# Notes on a nanobody interface: a LexA family protein from Ralstonia syzygii

## The target and its site

The target was a LexA family protein from *Ralstonia syzygii*, and the sequence used may be one domain of it. LexA proteins are bacterial repressors that bind DNA and help control the response to DNA damage. Every structure and binding effect described here was computed; none was measured in a laboratory.

Target sequence: MNQKSLPLAGERSACPSFTDKQGQYLAFIWAYHLINGRAPAERDMQRFFGVTAPSVHHMVLNLERDGLLRRQAGIARSIELLVDHNCLPVLQPTQTVITSVLRY

The binder was a nanobody, a single antibody domain that reaches its target mainly through three loops, CDR1, CDR2 and CDR3. Residues are numbered sequentially along each chain.

Starting nanobody: QVQLVESGGGLVQAGGSLRLSCAASGSTFGMLVAGWYRQAPGKERELVAAIFLVRDFPYYADSVKGRFTISRDNAKNTVYLQMNSLKPEDTAVYYCAAGLFRSRELYWGQGTQVTVSS

Here is the predicted structure of the unmutated complex.
């Protein structure tokens, strides 16, 4: 079965585990989709996080491997988050000066 | 909970400028993203510009890039759209939208009319 439906009713106290850096990417992807009505391209993440294209691509593959998003390889803006928005951390101003991020 | 109020719309000649304001009130402390959408008669609502409030990270639709500038004043809970070099095709109702922390949906203002005459 593909990515699962998320409505395991009554079990929302458990969020998937992810690193602080993964959480920042997930939060950006969600917020970008909310205001733009579509997923970010990888270059949007390069510009937002101030990192290289290979770094972004590696992170996207990492998130996919960990079951935190799905996507169609080779198709821009195809990312779909598999994490409930209530599990996402607060988006931080910049990663170059970030201290450890809290889960709200 | 959050209320968004647009202002600054009006009638302007082609080539002119307008500055739209979107003042947020109520439970504003969780705002993450804000932006401007527009809807012309007979067309679907489209995103014009957006900004992340934690960092100056603007987005612009191709049709307005270079002419419009989105900005924010977090102390006043206000987002601005400076519209320069206006064209008749910019005529629309402009809506402010905001996304709050953990909100599933955008919050919307009631809109302000912008009319650009040739």
């Amino acid at each position: 079965m593909n990515q699962k439906s998320l409505p395991l009713a009554g079990e929302r106290s458990a969020c998937p585990s992810f690193t602080d850096k993964q959480g920042q990417y997930l939060a950006f992807i969600w917020a970008y989709h909310l205001i733009n009505g579509r997923a970010p391209a990888e270059r949007d993440m390069q510009r937002f996080f101030g990192v290289t294209a290979p770094s972004v691509h590696h992170m996207v593959l990492n998130l996919e491997r960990d079951g935190l998003l799905r996507r169609q390889a080779g198709i821009a803006r195809s990312i779909e988050l598999l994490v409930d928005h209530n599990c996402l951390p607060v988006l931080q101003p910049t990663q170059t000066v970030i201290t450890s991020v809290l889960r709200y | 909970q959050v209320q968004l109020v647009e202002s600054g719309g009006g009638l302007v000649q082609a080539g002119g400028s307008l500055r739209l304001s979107c003042a947020a009130s109520g439970s504003t402390f969780g705002m993450l993203v804000a932006g401007w959408y527009r809807q012309a008669p007979g067309k679907e609502r489209e995103l014009v510009a957006a900004i992340f409030l934690v960092r100056d990270f603007p987005y612009y639709a191709d049709s307005v890039k270079g002419r419009f500038t989105i900005s924010r004043d977090n102390a006043k809970n206000t987002v601005y759209l400076q519209m320069n070099s206006l064209k008749p095709e910019d005529t629309a109702v402009y809506y402010c939208a905001a996304g709050l922390f953990r909100s599933r949906e955008l919050y919307w203002g009631q809109g302000t009319q912008v009319t650009v005459s040739s």

The target site combined a greasy helical surface (F28, W30, A31, Y32, L34, I35, F48) with a loop running from H85 to T94. Polar and charged residues, including N36, D44, R47 and N86, lay among these.

In the starting model, binder F52 in CDR2 sat against target F28, A31, Y32, F48 and L91. Binder V33, A50 and L106 covered target I35, and F101 in CDR3 met target P89 and V90. Each candidate below was compared with the parent, meaning the best design up to that point.

## The CDR2 face and its CDR3 neighbors

The first candidate carried R55->Y/Y59->R in CDR2 and L100->F/S103->T in CDR3. It was strongly disfavored by the calculation, so the parent stayed. R55 had hydrogen-bonded to the backbone of target F48; Y55 lost that bond but rested on target F48 and P93. R59 gained a hydrogen bond to target Y32, yet it lay near target R38 and R77. Repulsion between these positive charges may have contributed. The binder also shifted, and V54 lost target L91. The four swaps cannot be separated.

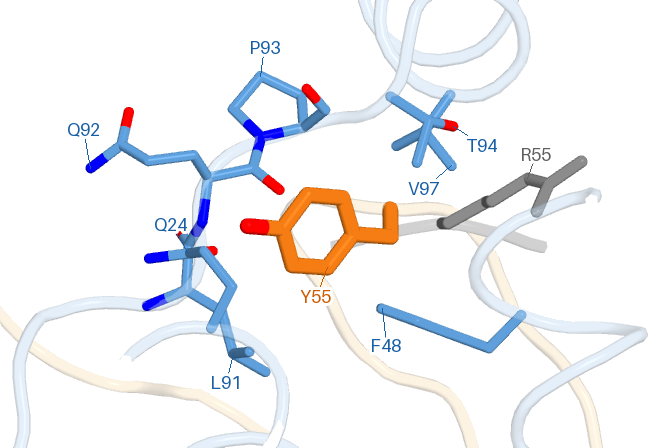
Close-up of R55->Y with the old side chain gray, the new one orange and target residues including F48, L91 and P93 blue. The close-ups each come from a single predicted structure, whose polar contacts are dashed; only those that persist from model to model count as bonds in the text.

The next candidate tested S103->N alone, in CDR3. It was neither favored nor disfavored by the calculation, and the parent was kept. Both side chains only skimmed target W30, L34 and H85. Exchanging one small polar group for another at such a light contact probably changed little.

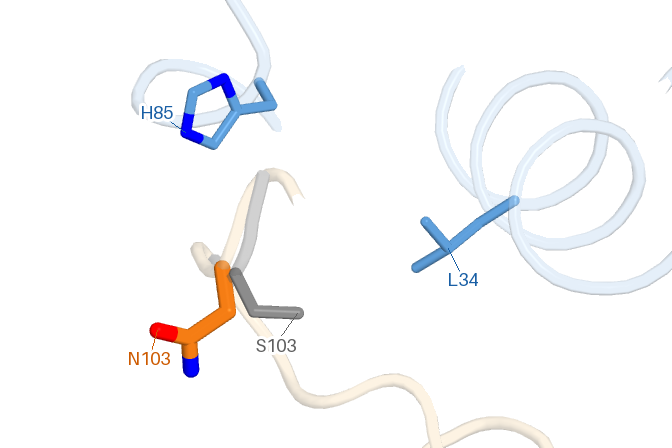
Close-up of S103->N beside target L34 and H85.

Another candidate combined F52->L/V54->L/F57->W in CDR2 with G99->S in CDR3. It was strongly disfavored by the calculation and was not carried forward. In the parent, F52 filled the greasy center of the site, V54 touched target L91 and P93, and F57 lay on target F28, R47 and F48. The model could not place the new binder reliably, so no replacement contacts can be read. Losing the aromatic ring at 52 may have hurt, but the other swaps could equally be responsible.

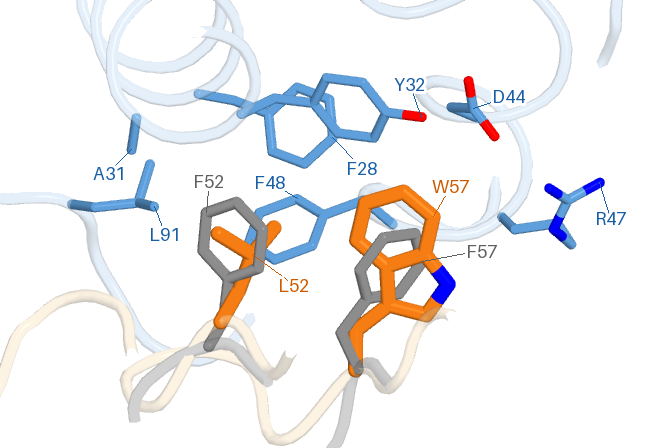
Close-up of F57->W and F52->L, with the variant laid onto the parent's pose, near target F28, A31, Y32, F48 and L91.

V33->L/F57->M/F101->L/L106->I then spread four swaps over all three loops. This candidate was strongly disfavored by the calculation, leaving the parent in place. Before the change, V33 sat on target A31 and I35, F101 on P89 and V90, and L106 on L34 and I35. Every replacement was still hydrophobic, so side-chain size and shape may matter here as well as greasiness. No trustworthy placement emerged, and the group gives no verdict on any single swap.

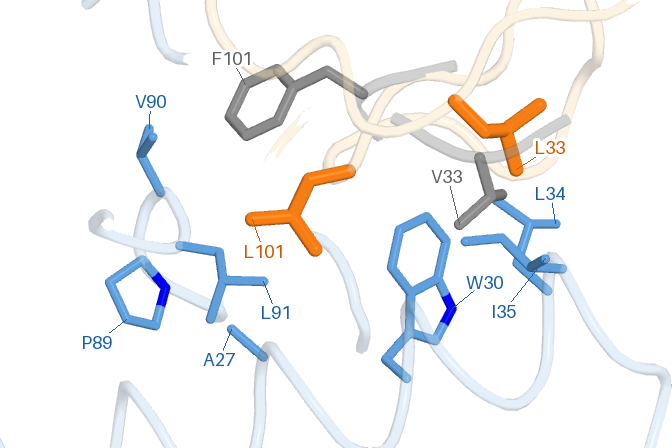
Close-up of F101->L and V33->L near target A31, I35, P89 and V90.

## Two arginine positions, 55 and 104

R55->N was tried alone in CDR2. It was favored by the calculation, and N55 joined the parent. The arginine's hydrogen bond to the backbone of target F48 disappeared, though N55 still touched F48. Nearby, binder F57 lost target F28. The contact list shrank, so it does not explain the gain; a shorter, uncharged side chain may simply have suited this spot better.

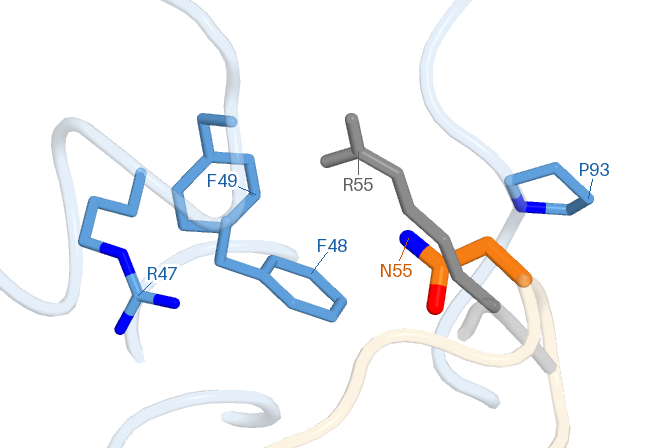
Close-up of R55->N near target R47, F48, F49 and P93.

R104->P was the single swap in the following candidate, in CDR3. It too was favored by the calculation and became the new parent. P104 kept the contact with target H85, and binder L32 gained one with target W30. The backbone hydrogen bond from binder R102 to H85 was lost. One plausible benefit is the removal of a positive charge beside a histidine, which can itself become positively charged.

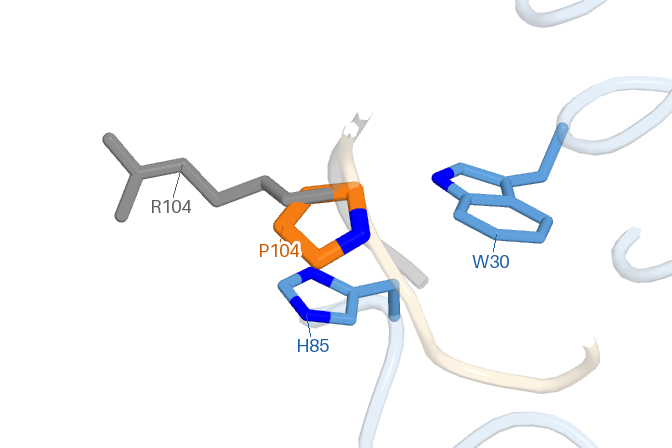
Close-up of R104->P near target W30 and H85.

## Position 59 and the loop edges

The next candidate joined Y59->F in CDR2 to L100->E/E105->D/L106->G in CDR3. It was strongly disfavored by the calculation, and the parent did not change. By this stage Y59 rested on target F28, Y32 and D44 and hydrogen-bonded to the backbone of D44, while L106 covered target L34 and I35. The model gave no dependable placement for the new version. Glycine has no side chain with which to cover those two greasy residues, a likely weakness, although the other swaps may have contributed.

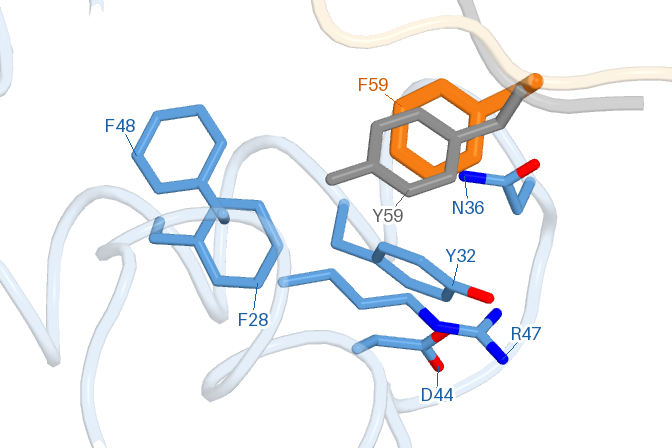
Close-up of Y59->F near target F28, Y32, D44, R47 and F48.

L32->V in CDR1, F57->D in CDR2 and P104->T/E105->F in CDR3 made up another candidate. It was strongly disfavored by the calculation and was set aside. The parent had L32 on target W30, A31 and L91, F57 on R47 and F48, and P104 on H85. The binder moved, none of the four new side chains held a lasting contact, and V54 lost target L91. A charged aspartate is a poor partner for the greasy ring of F48, which may be part of the reason.

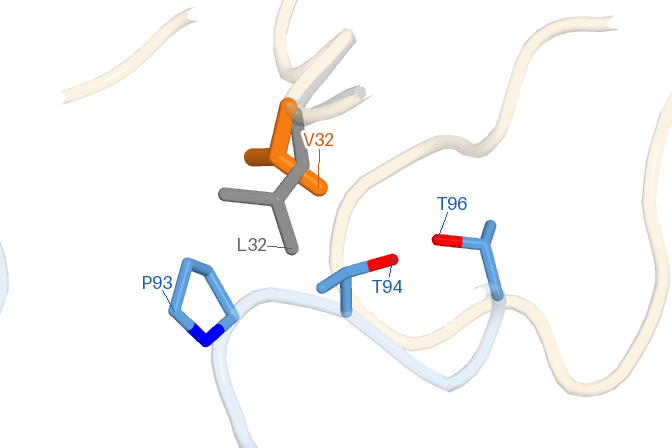
Close-up of L32->V, with the old binder laid onto the new pose, near target P93, T94 and T96.

## Position 52, at the center of CDR2

F52->Y was tested by itself. It was rated about even with the parent by the calculation, so F52 remained. Y52 kept target F28, A31 and F48 but gave up Y32 and L91. Binder L47 gained target I35, whereas Y59 lost F28, Y32 and its hydrogen bond to the backbone of D44. Keeping an aromatic ring at 52 may have offset much of this loss.

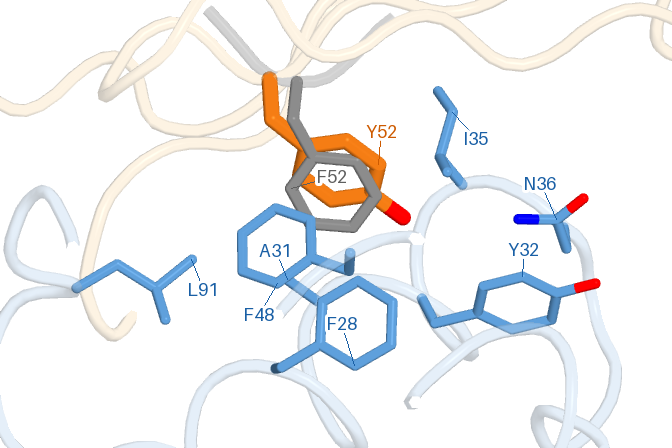
Close-up of F52->Y near target F28, A31, Y32, F48 and L91.

F52->V, at the same position, was also a lone swap. It was disfavored by the calculation, and the parent kept its phenylalanine. Of the five target residues F52 had touched, V52 held only F48. V33 gained target A31 and N55 gained a hydrogen bond to T94, but Y59 lost its bond to the backbone of D44. Valine is smaller and has no ring, so it probably filled the greasy center less well.

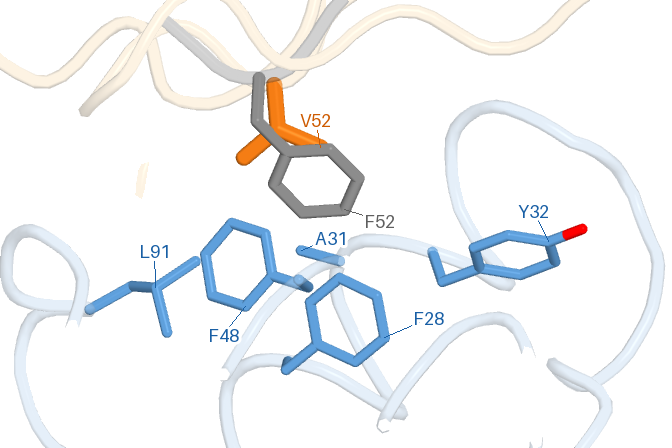
Close-up of F52->V near target F28, A31, Y32, F48 and L91.

## The CDR1 edge and the CDR3 loop contacts

The following candidate combined L32->V in CDR1, F57->V in CDR2 and R102->Q/S103->V in CDR3. It was favored by the calculation, and all four swaps entered the parent. V32 touched target A31 and L91 only lightly, while V57 kept R47 and F48. Q102 preserved the hydrogen bonds to the backbones of target N86 and L88 but left H85; V103 still skimmed W30 and L34. Elsewhere, Y37 gained contact with target I35, V54 reached F48, and N55 hydrogen-bonded to the F48 backbone. Removing the positive charge of R102 near H85 may have helped, but the gain belongs to the group.

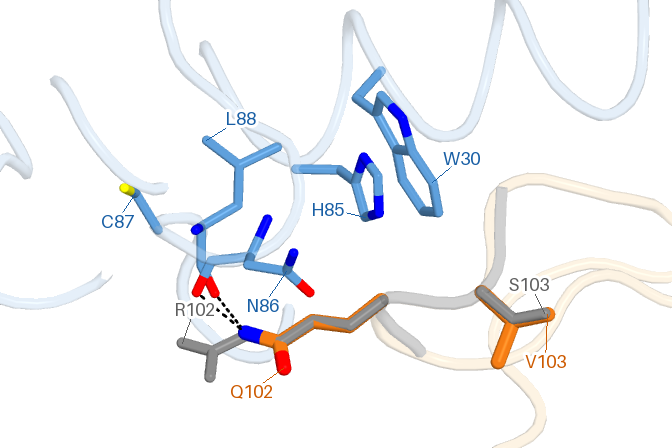
Close-up of R102->Q and S103->V near target W30, H85, N86 and L88.

## The CDR2 tip, positions 54 and 55

V54->T was made alone. It was judged roughly equal to the parent by the calculation, and V54 stayed. The valine had sat on target F48, Q92 and P93; T54 met L91 instead. V32 also gained L91, and N55 gained a hydrogen bond to T94. Valine and threonine are similar in size, which may be why the exchange was tolerated.

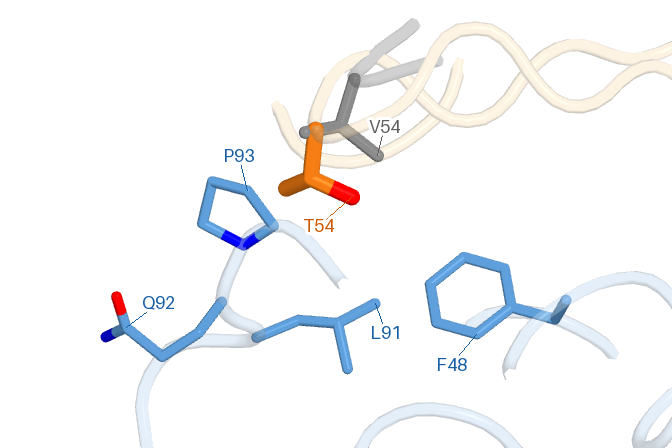
Close-up of V54->T near target F48, L91, Q92 and P93.

N55->Y was another single swap. It was disfavored by the calculation, so N55 was retained. Y55 touched target F48 and P93 and formed a hydrogen bond to the backbone of T94, but N55's bond to the F48 backbone was gone, and Y37 lost contact with I35. The new side chain was not short of contacts. Its bulk may have been the problem.

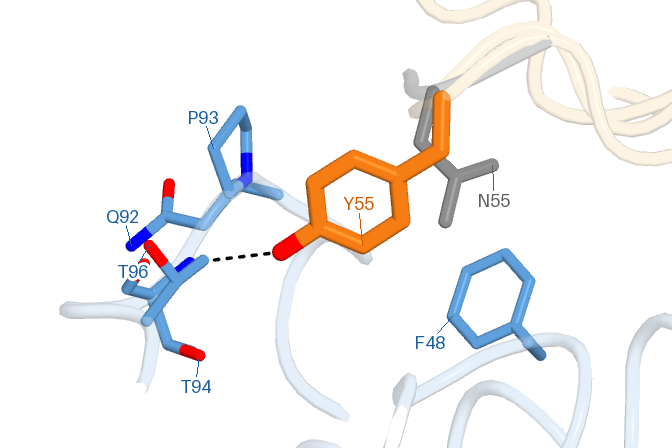
Close-up of N55->Y near target F48, P93 and T94.

N55->F/V57->Q in CDR2 were then paired with V103->I/P104->H in CDR3. The result was strongly disfavored by the calculation, and the parent was left as it was. The parent's V57 lay on target R47 and F48, and its P104 on H85. No convincing placement was found for the replacements. Phenylalanine cannot form a side-chain hydrogen bond like the one N55 made to the F48 backbone, a possible contributor among four inseparable changes.

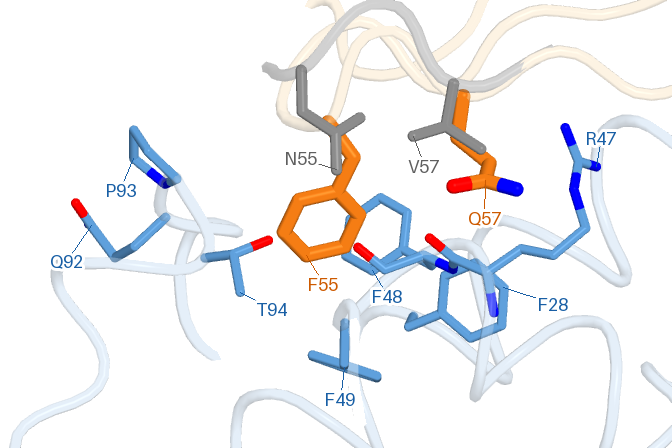
Close-up of N55->F and V57->Q, with the variant laid onto the parent's pose, near target R47, F48 and P93.

## Position 59 beside target D44

Y59->N was tried on its own. It was scarcely distinguished from the parent by the calculation, and Y59 was kept. N59 formed a hydrogen bond to target N36 but gave up the tyrosine's contacts with F28, Y32 and D44, including the bond to the D44 backbone. V33 gained target A31, while the backbone of P58 lost its hydrogen bond to R47. The contacts alone would suggest a cost, and they do not explain the even result.

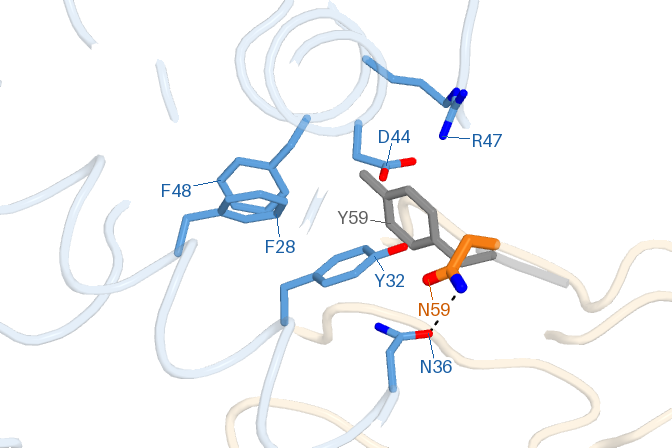
Close-up of Y59->N near target F28, Y32, N36 and D44.

G35->E in CDR1, Y59->I in CDR2 and L100->Q/L106->F in CDR3 formed one more candidate. It was strongly disfavored by the calculation and was not adopted. G35 had lightly touched target I35, and L106 had covered L34 and I35. The new binder had no reliable modelled position. Placing a charged glutamate near greasy I35 may have been costly, but the four effects cannot be told apart.

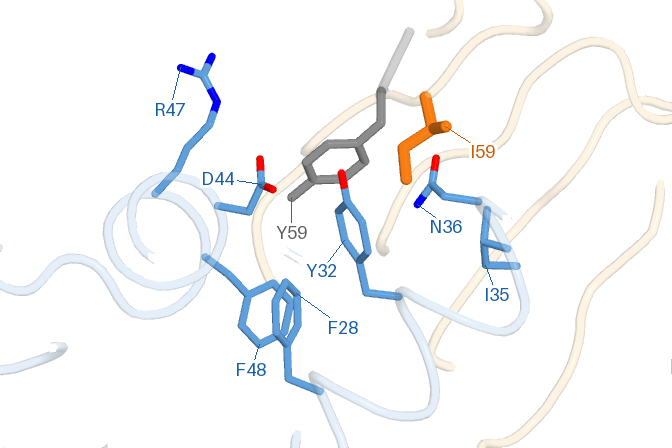
Close-up of Y59->I near target F28, Y32, D44, R47 and F48.

## The complete interface

The best design was therefore the parent that combined R55->N, R104->P and the group L32->V/F57->V/R102->Q/S103->V. Compared with the starting nanobody, it was strongly favored by the calculation, and its modelled interface was confident.

Final nanobody: QVQLVESGGGLVQAGGSLRLSCAASGSTFGMVVAGWYRQAPGKERELVAAIFLVNDVPYYADSVKGRFTISRDNAKNTVYLQMNSLKPEDTAVYYCAAGLFQVPELYWGQGTQVTVSS

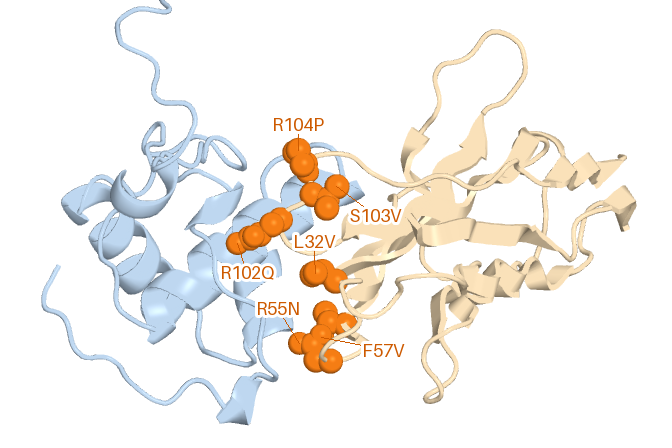
The whole final complex, with the target pale blue, the binder pale orange and the side chains that differ from the start shown as orange spheres.

## What this target wants from a binder

The predictions favored a large aromatic side chain at binder position 52, facing target F28, A31, Y32, F48 and L91. Phenylalanine and tyrosine rated alike, while valine alone was worse. Around this center, V33, A50 and L106 offered greasy cover for target I35, and F101 met P89 and V90. Changes at 33, 101 and 106 were tested only in groups, so keeping these residues is a cautious choice, not a proven need.

At position 55, the predictions favored compact, polar asparagine over both arginine and tyrosine. At 104, they favored proline over arginine beside target H85. Glutamine at 102 kept hydrogen bonds to the backbones of N86 and L88 without a positive charge, and valine at 57 still covered R47 and F48, but both arrived in a favored group and neither can claim the credit.

Other positions looked more forgiving. Threonine matched valine at 54, asparagine matched tyrosine at 59, and asparagine matched serine at 103 in the starting design.

The predictions advise against shrinking the side chain at 52 to valine or placing a bulky tyrosine at 55. More tentatively, because the evidence comes from grouped swaps, they counsel against arginine at 59 near target R38 and R77, and against charged residues facing the greasy surface. Finally, contact counting was an unreliable guide: R55->N lost contacts yet was favored, while N55->Y made new ones and was not.